A tryptophan on one of the target's helices marks this binding site, with greasy side chains around it and an asparagine-bearing loop nearby. The target is a bacterial protein with an antitoxin Xre/MbcA/ParS-like toxin-binding domain, and the sequence may cover just one domain. All structures and binding outcomes here come from computation, and none has been measured.

Target sequence: MINNAISDSLINNFLGLFTDTGEVKIEETRNFLSLSKVELASAFGLSQDQIREERMAAKTKERFAELATALEYVAETFDGDKTKTSFWLNTPNPNFGGATPKSLIIKGRYQKLLKFILAAKQGY

Starting binder sequence: MTKEEIVEKLKKAKDDPEAFEKLLKELEELVKTASKEEIDEIIILAMQYAGKYEFAVIKVLQR

The two are predicted to dock like this:
Amino acid sequence: MINNAISDSLINNFLGLFTDTGEVKIEETRNFLSLSKVELASAFGLSQDQIREERMAAKTKERFAELATALEYVAETFDGDKTKTSFWLNTPNPNFGGATPKSLIIKGRYQKLLKFILAAKQGY
Amino acid sequence: MTKEEIVEKLKKAKDDPEAFEKLLKELEELVKTASKEEIDEIIILAMQYAGKYEFAVIKVLQR
């Protein structure tokens, strides 16, 4: 609750992954990542029923909101350019041992991605 | 600035905060005259060579 609310108030929503009230849009997030429902559920260790918005636990919604927050921060770095954001997600990156950022998400490691993005945005 | 010069400066900046600050100032000036294609190429180079400074370099390159 607290962390997601703070993150939502700071997000420019360039990708449109949040509603006007700060709720994550799960289908829009999945579509932006070009993931099937099976792939998204597997990445979070969930069944497909557990990722249906009408049945989703609050804790699971928070995890998807954290993922969407990371994606919106990447988009902010590219000044809202969806194409450059998607390119970054799909490009091998030495900061992740040569893996793509999207592969981190698929492997269930979106929090590692978010941690990197938050550290990078706080400046050096 | 040539592609090779940019790569060398990114590699140096990765491990040297003073070189990094100098590079950021150089990129701030370069953005004023660079084409979109030149900026996109530098973004790719930053992803490959800038290490922990990747997002700082990319952010300076946005208009």

The 63-residue minibinder meets the tryptophan, Trp88, with its third and fourth helices. Each candidate mutates the running best, initially this starting design.

## Candidate 1

The binder with Glu54→Val should bind far less avidly than the running best, according to the prediction. From the fourth helix, Glu54 hydrogen-bonds to the target's Trp88, Asn93 and Asn95. Valine's side chain cannot make such bonds, which probably explains why no reliable complex emerges.

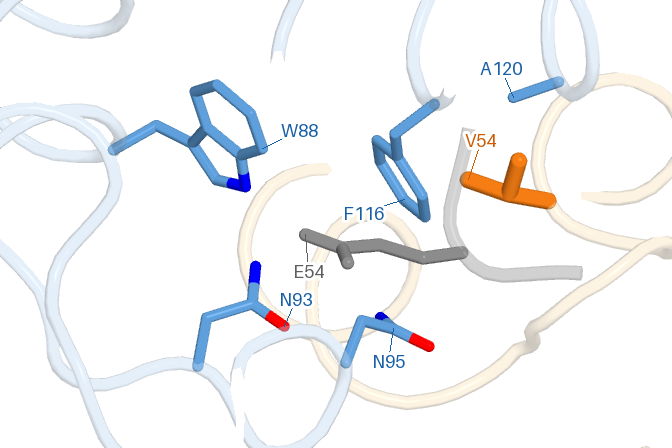
Glu54→Val near target Trp88, Asn93 and Asn95, with the old side chain gray, the new one orange and target residues blue. In every panel, a dashed line is a polar contact in that particular model; some don't hold up in repeat predictions, and the text doesn't count them.

## Candidate 2

For Met47→Ile, predicted binding is sharply up. In the third helix, methionine rests against the target's Phe87, Trp88 and Thr91; isoleucine keeps only Trp88 and Thr91. A stiffer, branched side chain may fit this surface more snugly. This becomes the running best.

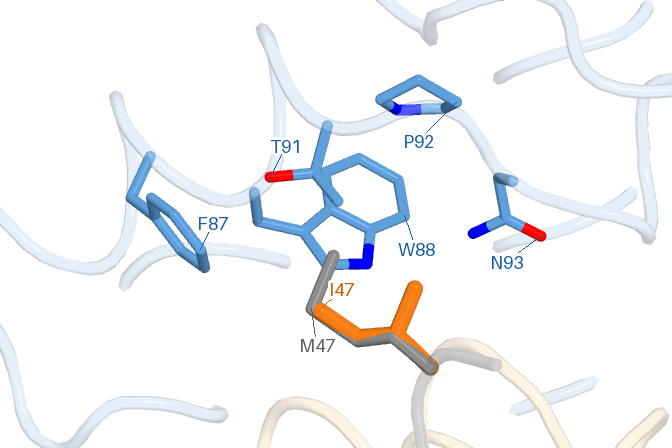
Met47→Ile beside target Phe87, Trp88 and Thr91.

## Candidate 3

Once Glu54→Thr is in the sequence, affinity is expected to be much lower. The binder finds no dependable placement. Threonine can hydrogen-bond, but is uncharged and probably too short to reach the target's Trp88, Asn93 and Asn95.

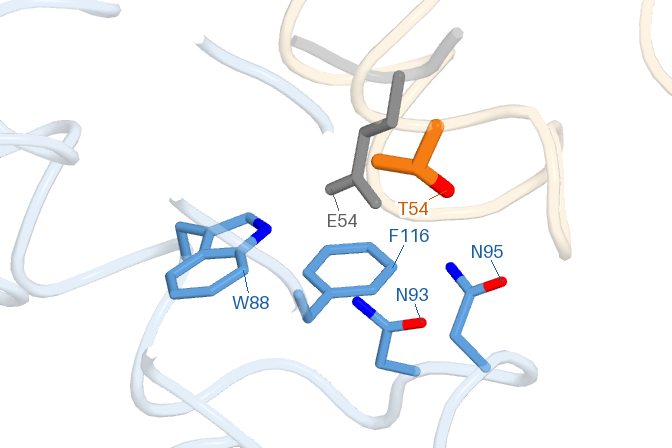
Glu54→Thr with target Trp88, Asn93 and Asn95.

## Candidate 4

With Glu54→Asp, the modelled binder should hold the target far less avidly. Aspartate keeps the carboxylate on a side chain one carbon shorter, yet the binding geometry becomes uncertain. Charge alone seems insufficient without glutamate's reach.

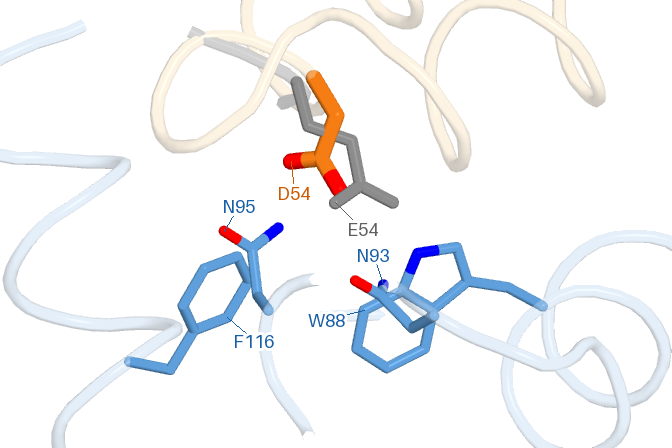
Glu54→Asp facing target Trp88, Asn93 and Asn95.

## Candidate 5

The prediction for Gln48→Val, Glu54→His and Ala56→Leu is that binding is steeply down. Beforehand, Gln48 grazes the target's Pro94 and Ala56 lies against its Tyr124; afterwards, no trustworthy complex forms. Losing Glu54 is the likely culprit, though the mutations are not separated.

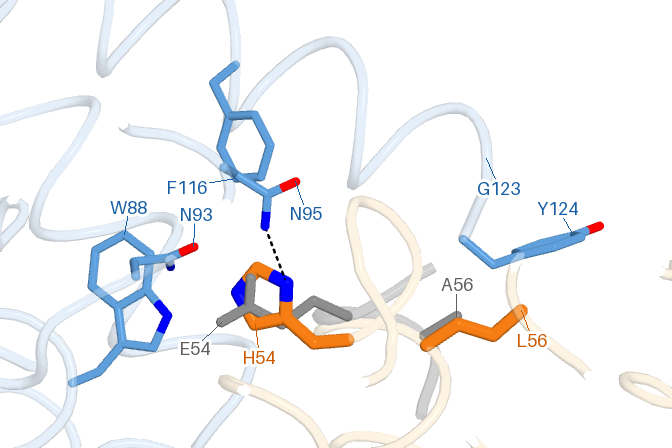
Glu54→His and Ala56→Leu near target Trp88, Asn93, Asn95 and Tyr124.

## Candidate 6

With Phe20→Ser, Gln48→Arg and Gln62→Asn in place, computed affinity is much lower. Phe20, in the second helix, had leaned on the target's Tyr124, Gln48 on the edge of Pro94, and Gln62 on Phe78 and Asp79. The new arrangement is too uncertain to apportion blame.

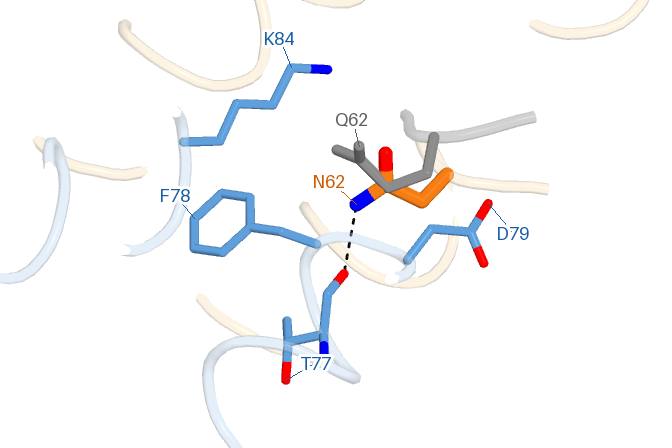
Gln62→Asn near target Phe78 and Asp79.

## Candidate 7

The binder carrying Lys59→Thr is predicted to bind far less avidly. In the running best, this fourth-helix lysine forms a salt bridge with the target's Asp79, hydrogen-bonds to the Glu76 backbone and lies against Thr77. Short, neutral threonine merely brushes Thr77. Binder Ile47 also loses target Thr91, and Gln62 loses Asp79, suggesting a wider shift.

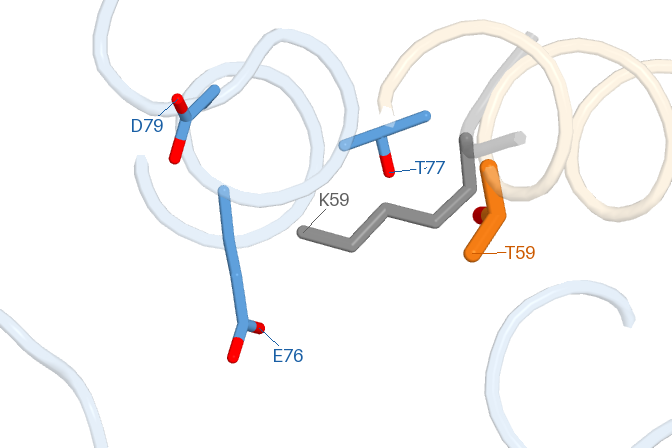
Lys59→Thr beside target Glu76, Thr77 and Asp79.

## Candidate 8

For Gln48→Arg alone, predicted binding is well down. Both side chains only skim the target's Pro94 from the third helix, so the contacts do not explain the drop. This mutation could have been enough to spoil candidate 6.

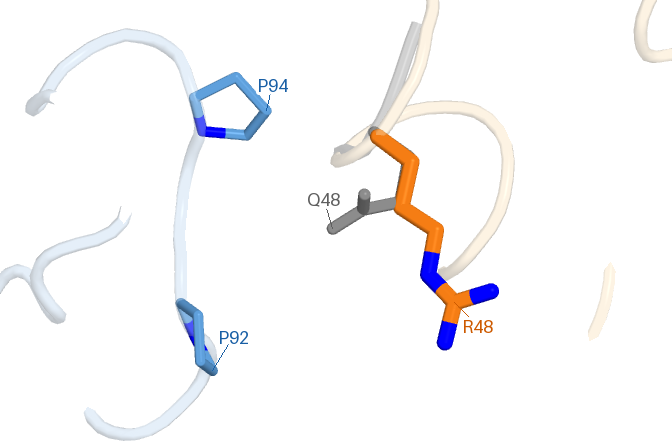
Gln48→Arg near target Pro92 and Pro94.

## Candidate 9

Once Ile44→Val, Ala50→Gly and Gln62→Ser are in, affinity is expected to be higher. Valine retains the contact with the target's Phe87, position 50 has no persistent partner either way, and serine keeps Phe78 while releasing Asp79. Binder Lys59 also loses its contacts with Glu76, Thr77 and Asp79, so these appear dispensable here. The contacts offer no clear reason for the gain, and no mutation can be credited alone. The whole set carries forward.

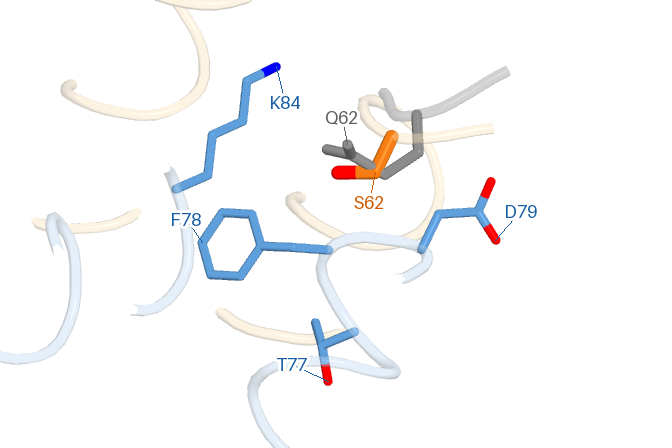
Gln62→Ser near target Phe78 and Asp79.

## Candidate 10

The binder with Phe20→Ile, Ile47→Tyr and Phe55→Leu is expected to bind much less avidly, and no credible complex emerges. Previously, Phe20 meets the target's Tyr124, Ile47 meets Trp88 and Thr91, and Phe55 nestles among Val74, Thr77, Trp88, Phe116, Ile117 and Ala120. Tyrosine may crowd its site, or leucine may underfill the pocket.

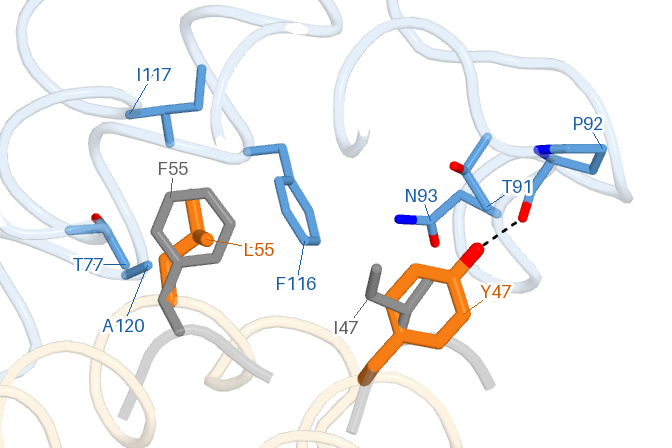
Phe55→Leu and Ile47→Tyr among target Thr77, Thr91, Phe116, Ile117 and Ala120.

## Candidate 11

The call for Lys52→Gly is that predicted binding is sharply down. The lysine, in the loop between the third and fourth helices, has only glancing contact with the target's Asn95 and Tyr124, yet the variant cannot be placed reliably. Glycine may loosen the loop leading to Glu54.

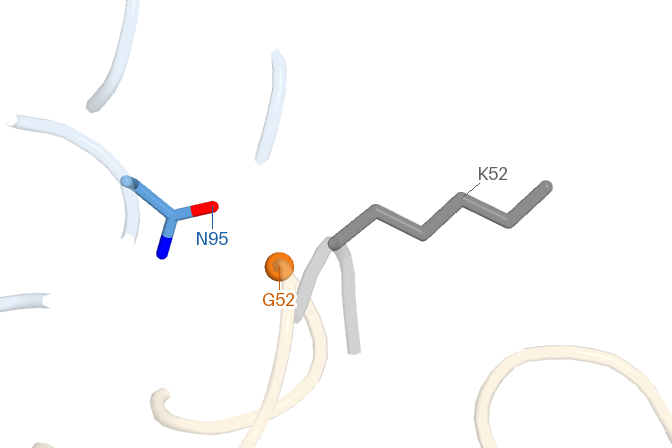
Lys52→Gly near target Asn95.

## Candidate 12

With Pro17→Lys in the sequence, computed affinity is about unchanged. Neither residue makes lasting contact with the target from this second-helix position, which fits the indifference. Proline stays.

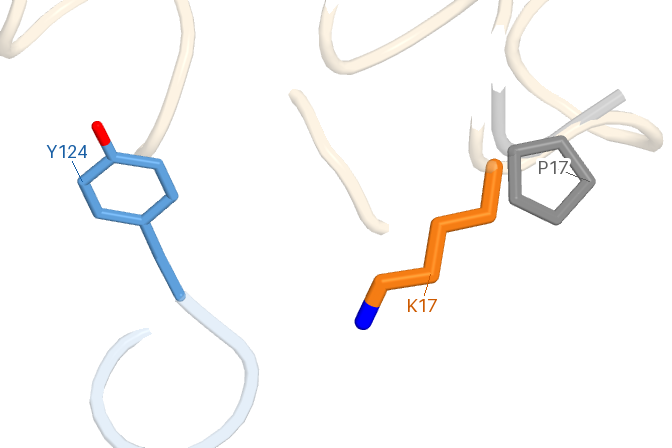
Pro17→Lys with target Tyr124.

## Candidate 13

The binder with Phe55→Met is predicted to bind more avidly than the running best. From the fourth helix, methionine keeps the target's Thr77, Trp88, Phe116, Ile117 and Ala120, giving up Val74. Its flexible, greasy chain may follow the pocket's shape better than a rigid ring. This is the new running best.

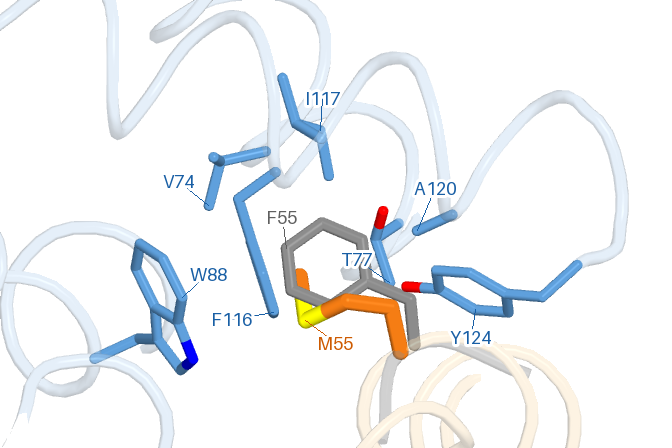
Phe55→Met among target Val74, Thr77, Trp88, Phe116, Ile117 and Ala120.

## Candidate 14

For Val44→Ala, Gln48→Lys and Met55→Arg, modelled binding is far down, with no dependable placement. Alanine offers less surface to the target's Phe87, lysine adds charge near Pro94, and arginine brings charge to methionine's greasy pocket. Burying that charge is plausibly costly, but any of these could contribute.

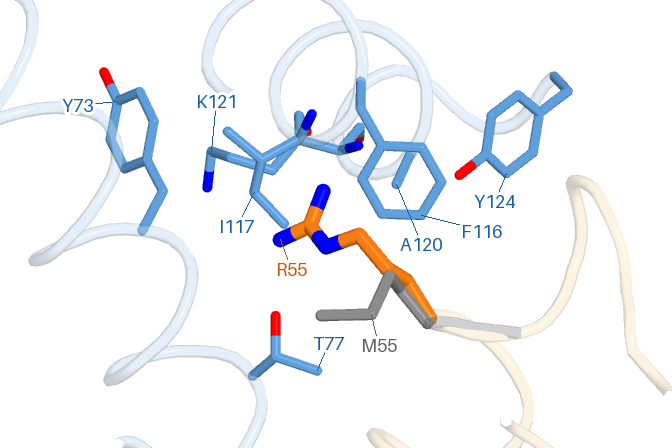
Met55→Arg, laid onto the earlier design's pose, near target Thr77, Phe116, Ile117 and Ala120.

## Candidate 15

Once Glu54→Thr enters the present running best, predicted affinity is again much lower. The complex becomes uncertain, so the intervening gains apparently cannot replace glutamate's hydrogen bonds to the target's Trp88, Asn93 and Asn95.

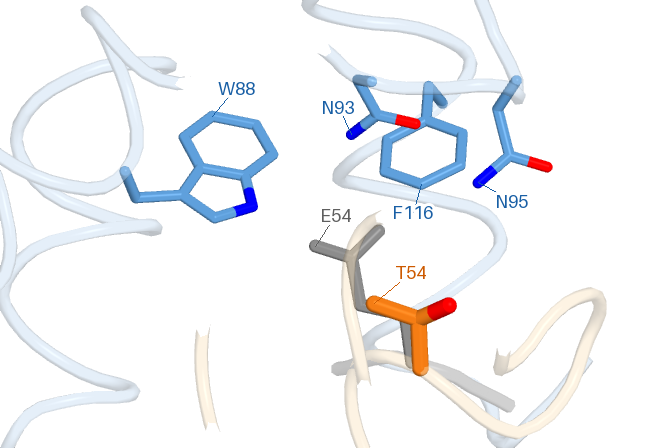
Glu54→Thr beside target Trp88, Asn93 and Asn95.

## Candidate 16

The binder with Lys52→Thr, Met55→Phe and Ser62→Ile is expected to bind far less avidly. Thr52 still grazes the target's Asn95 and now also Ala120, while Ile62 keeps Phe78 and adds Lys84. The restored Phe55 touches Thr77, Trp88 and Ala120 but misses Ile117 and Phe116, the latter now meeting binder Glu54. Poorer pocket filling would agree with candidate 13, though the other mutations may share the cost.

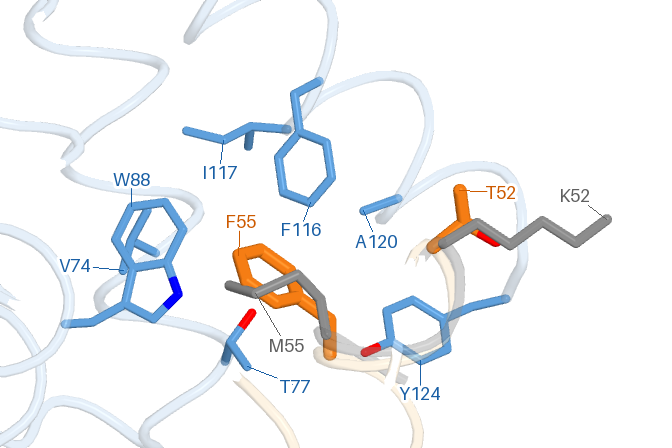
Met55→Phe and Lys52→Thr near target Thr77, Trp88, Phe116, Ile117 and Ala120.

## Candidate 17

For Tyr53→Phe, Glu54→Lys and Arg63→Asn, predicted binding is steeply down, and no convincing complex forms. Tyr53 and the terminal Arg63 have no regular target partners beforehand. Suspicion therefore falls on position 54, where lysine reverses the charge and cannot accept hydrogen bonds from the target.

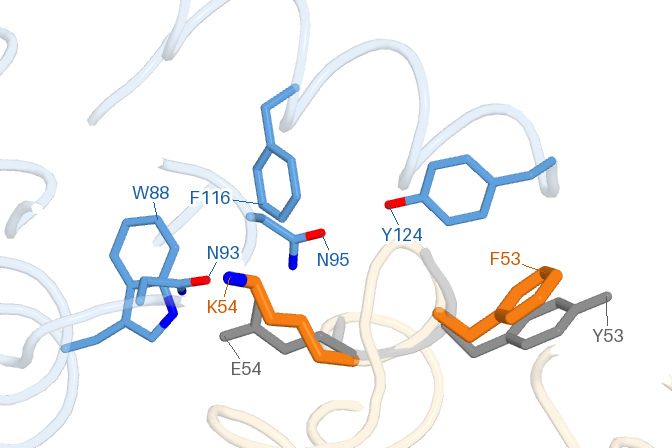
Glu54→Lys and Tyr53→Phe, laid onto the earlier design's pose, near target Trp88, Asn93, Asn95 and Tyr124.

## Candidate 18

With Gly51→Ser in place, affinity is expected to be roughly unchanged. This loop residue hydrogen-bonds to the target's Asn95 through a backbone interaction that survives the mutation, probably explaining the tolerance. Glycine is retained.

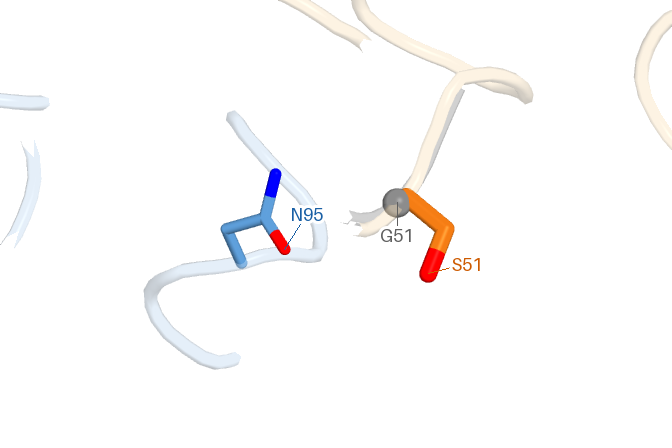
Gly51→Ser beside target Asn95.

## What the target wants from a binder

The overall best is candidate 13, carrying Ile44→Val, Met47→Ile, Ala50→Gly, Phe55→Met and Gln62→Ser. Its interface is modelled with confidence, and its predicted binding is far stronger than the starting design's.

Final binder sequence: MTKEEIVEKLKKAKDDPEAFEKLLKELEELVKTASKEEIDEIIVLAIQYGGKYEMAVIKVLSR

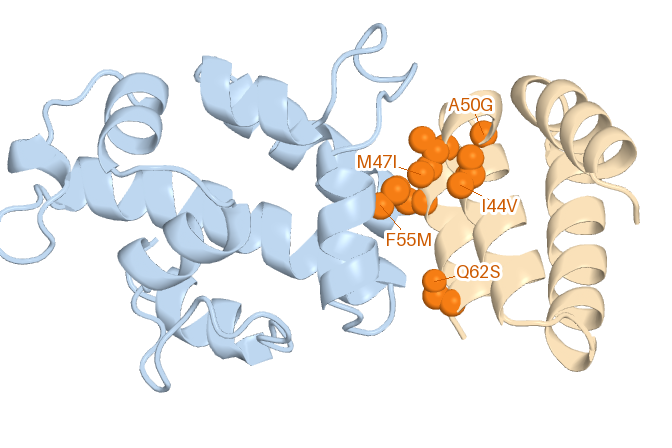
The final complex, with the target pale blue, the binder pale orange and side chains that differ from the start as orange spheres.

Above all, the predictions favor glutamate at binder position 54, long enough to hydrogen-bond with the target's Trp88, Asn93 and Asn95. Around it they favor well-fitted hydrophobic side chains: methionine over phenylalanine at 55, in the pocket lined by Trp88, Phe116 and Ile117, and isoleucine over methionine at 47, against Trp88, Thr91 and Asn93.

The rest of the modelled interface pairs binder Val44 with target Phe87, Ile43 and Ser62 with Phe78, and Ile58 with Thr77 and Phe78. Binder Asp40 forms a salt bridge with Lys84, and position 51 makes a backbone hydrogen bond to Asn95 as either glycine or serine.

The predictions argue against replacing Glu54, even with aspartate, and against arginine at 48, glycine at 52 and, where tested, threonine at 59. Charge at 55 and a bulky ring at 47 also look risky, though both appear only alongside other mutations.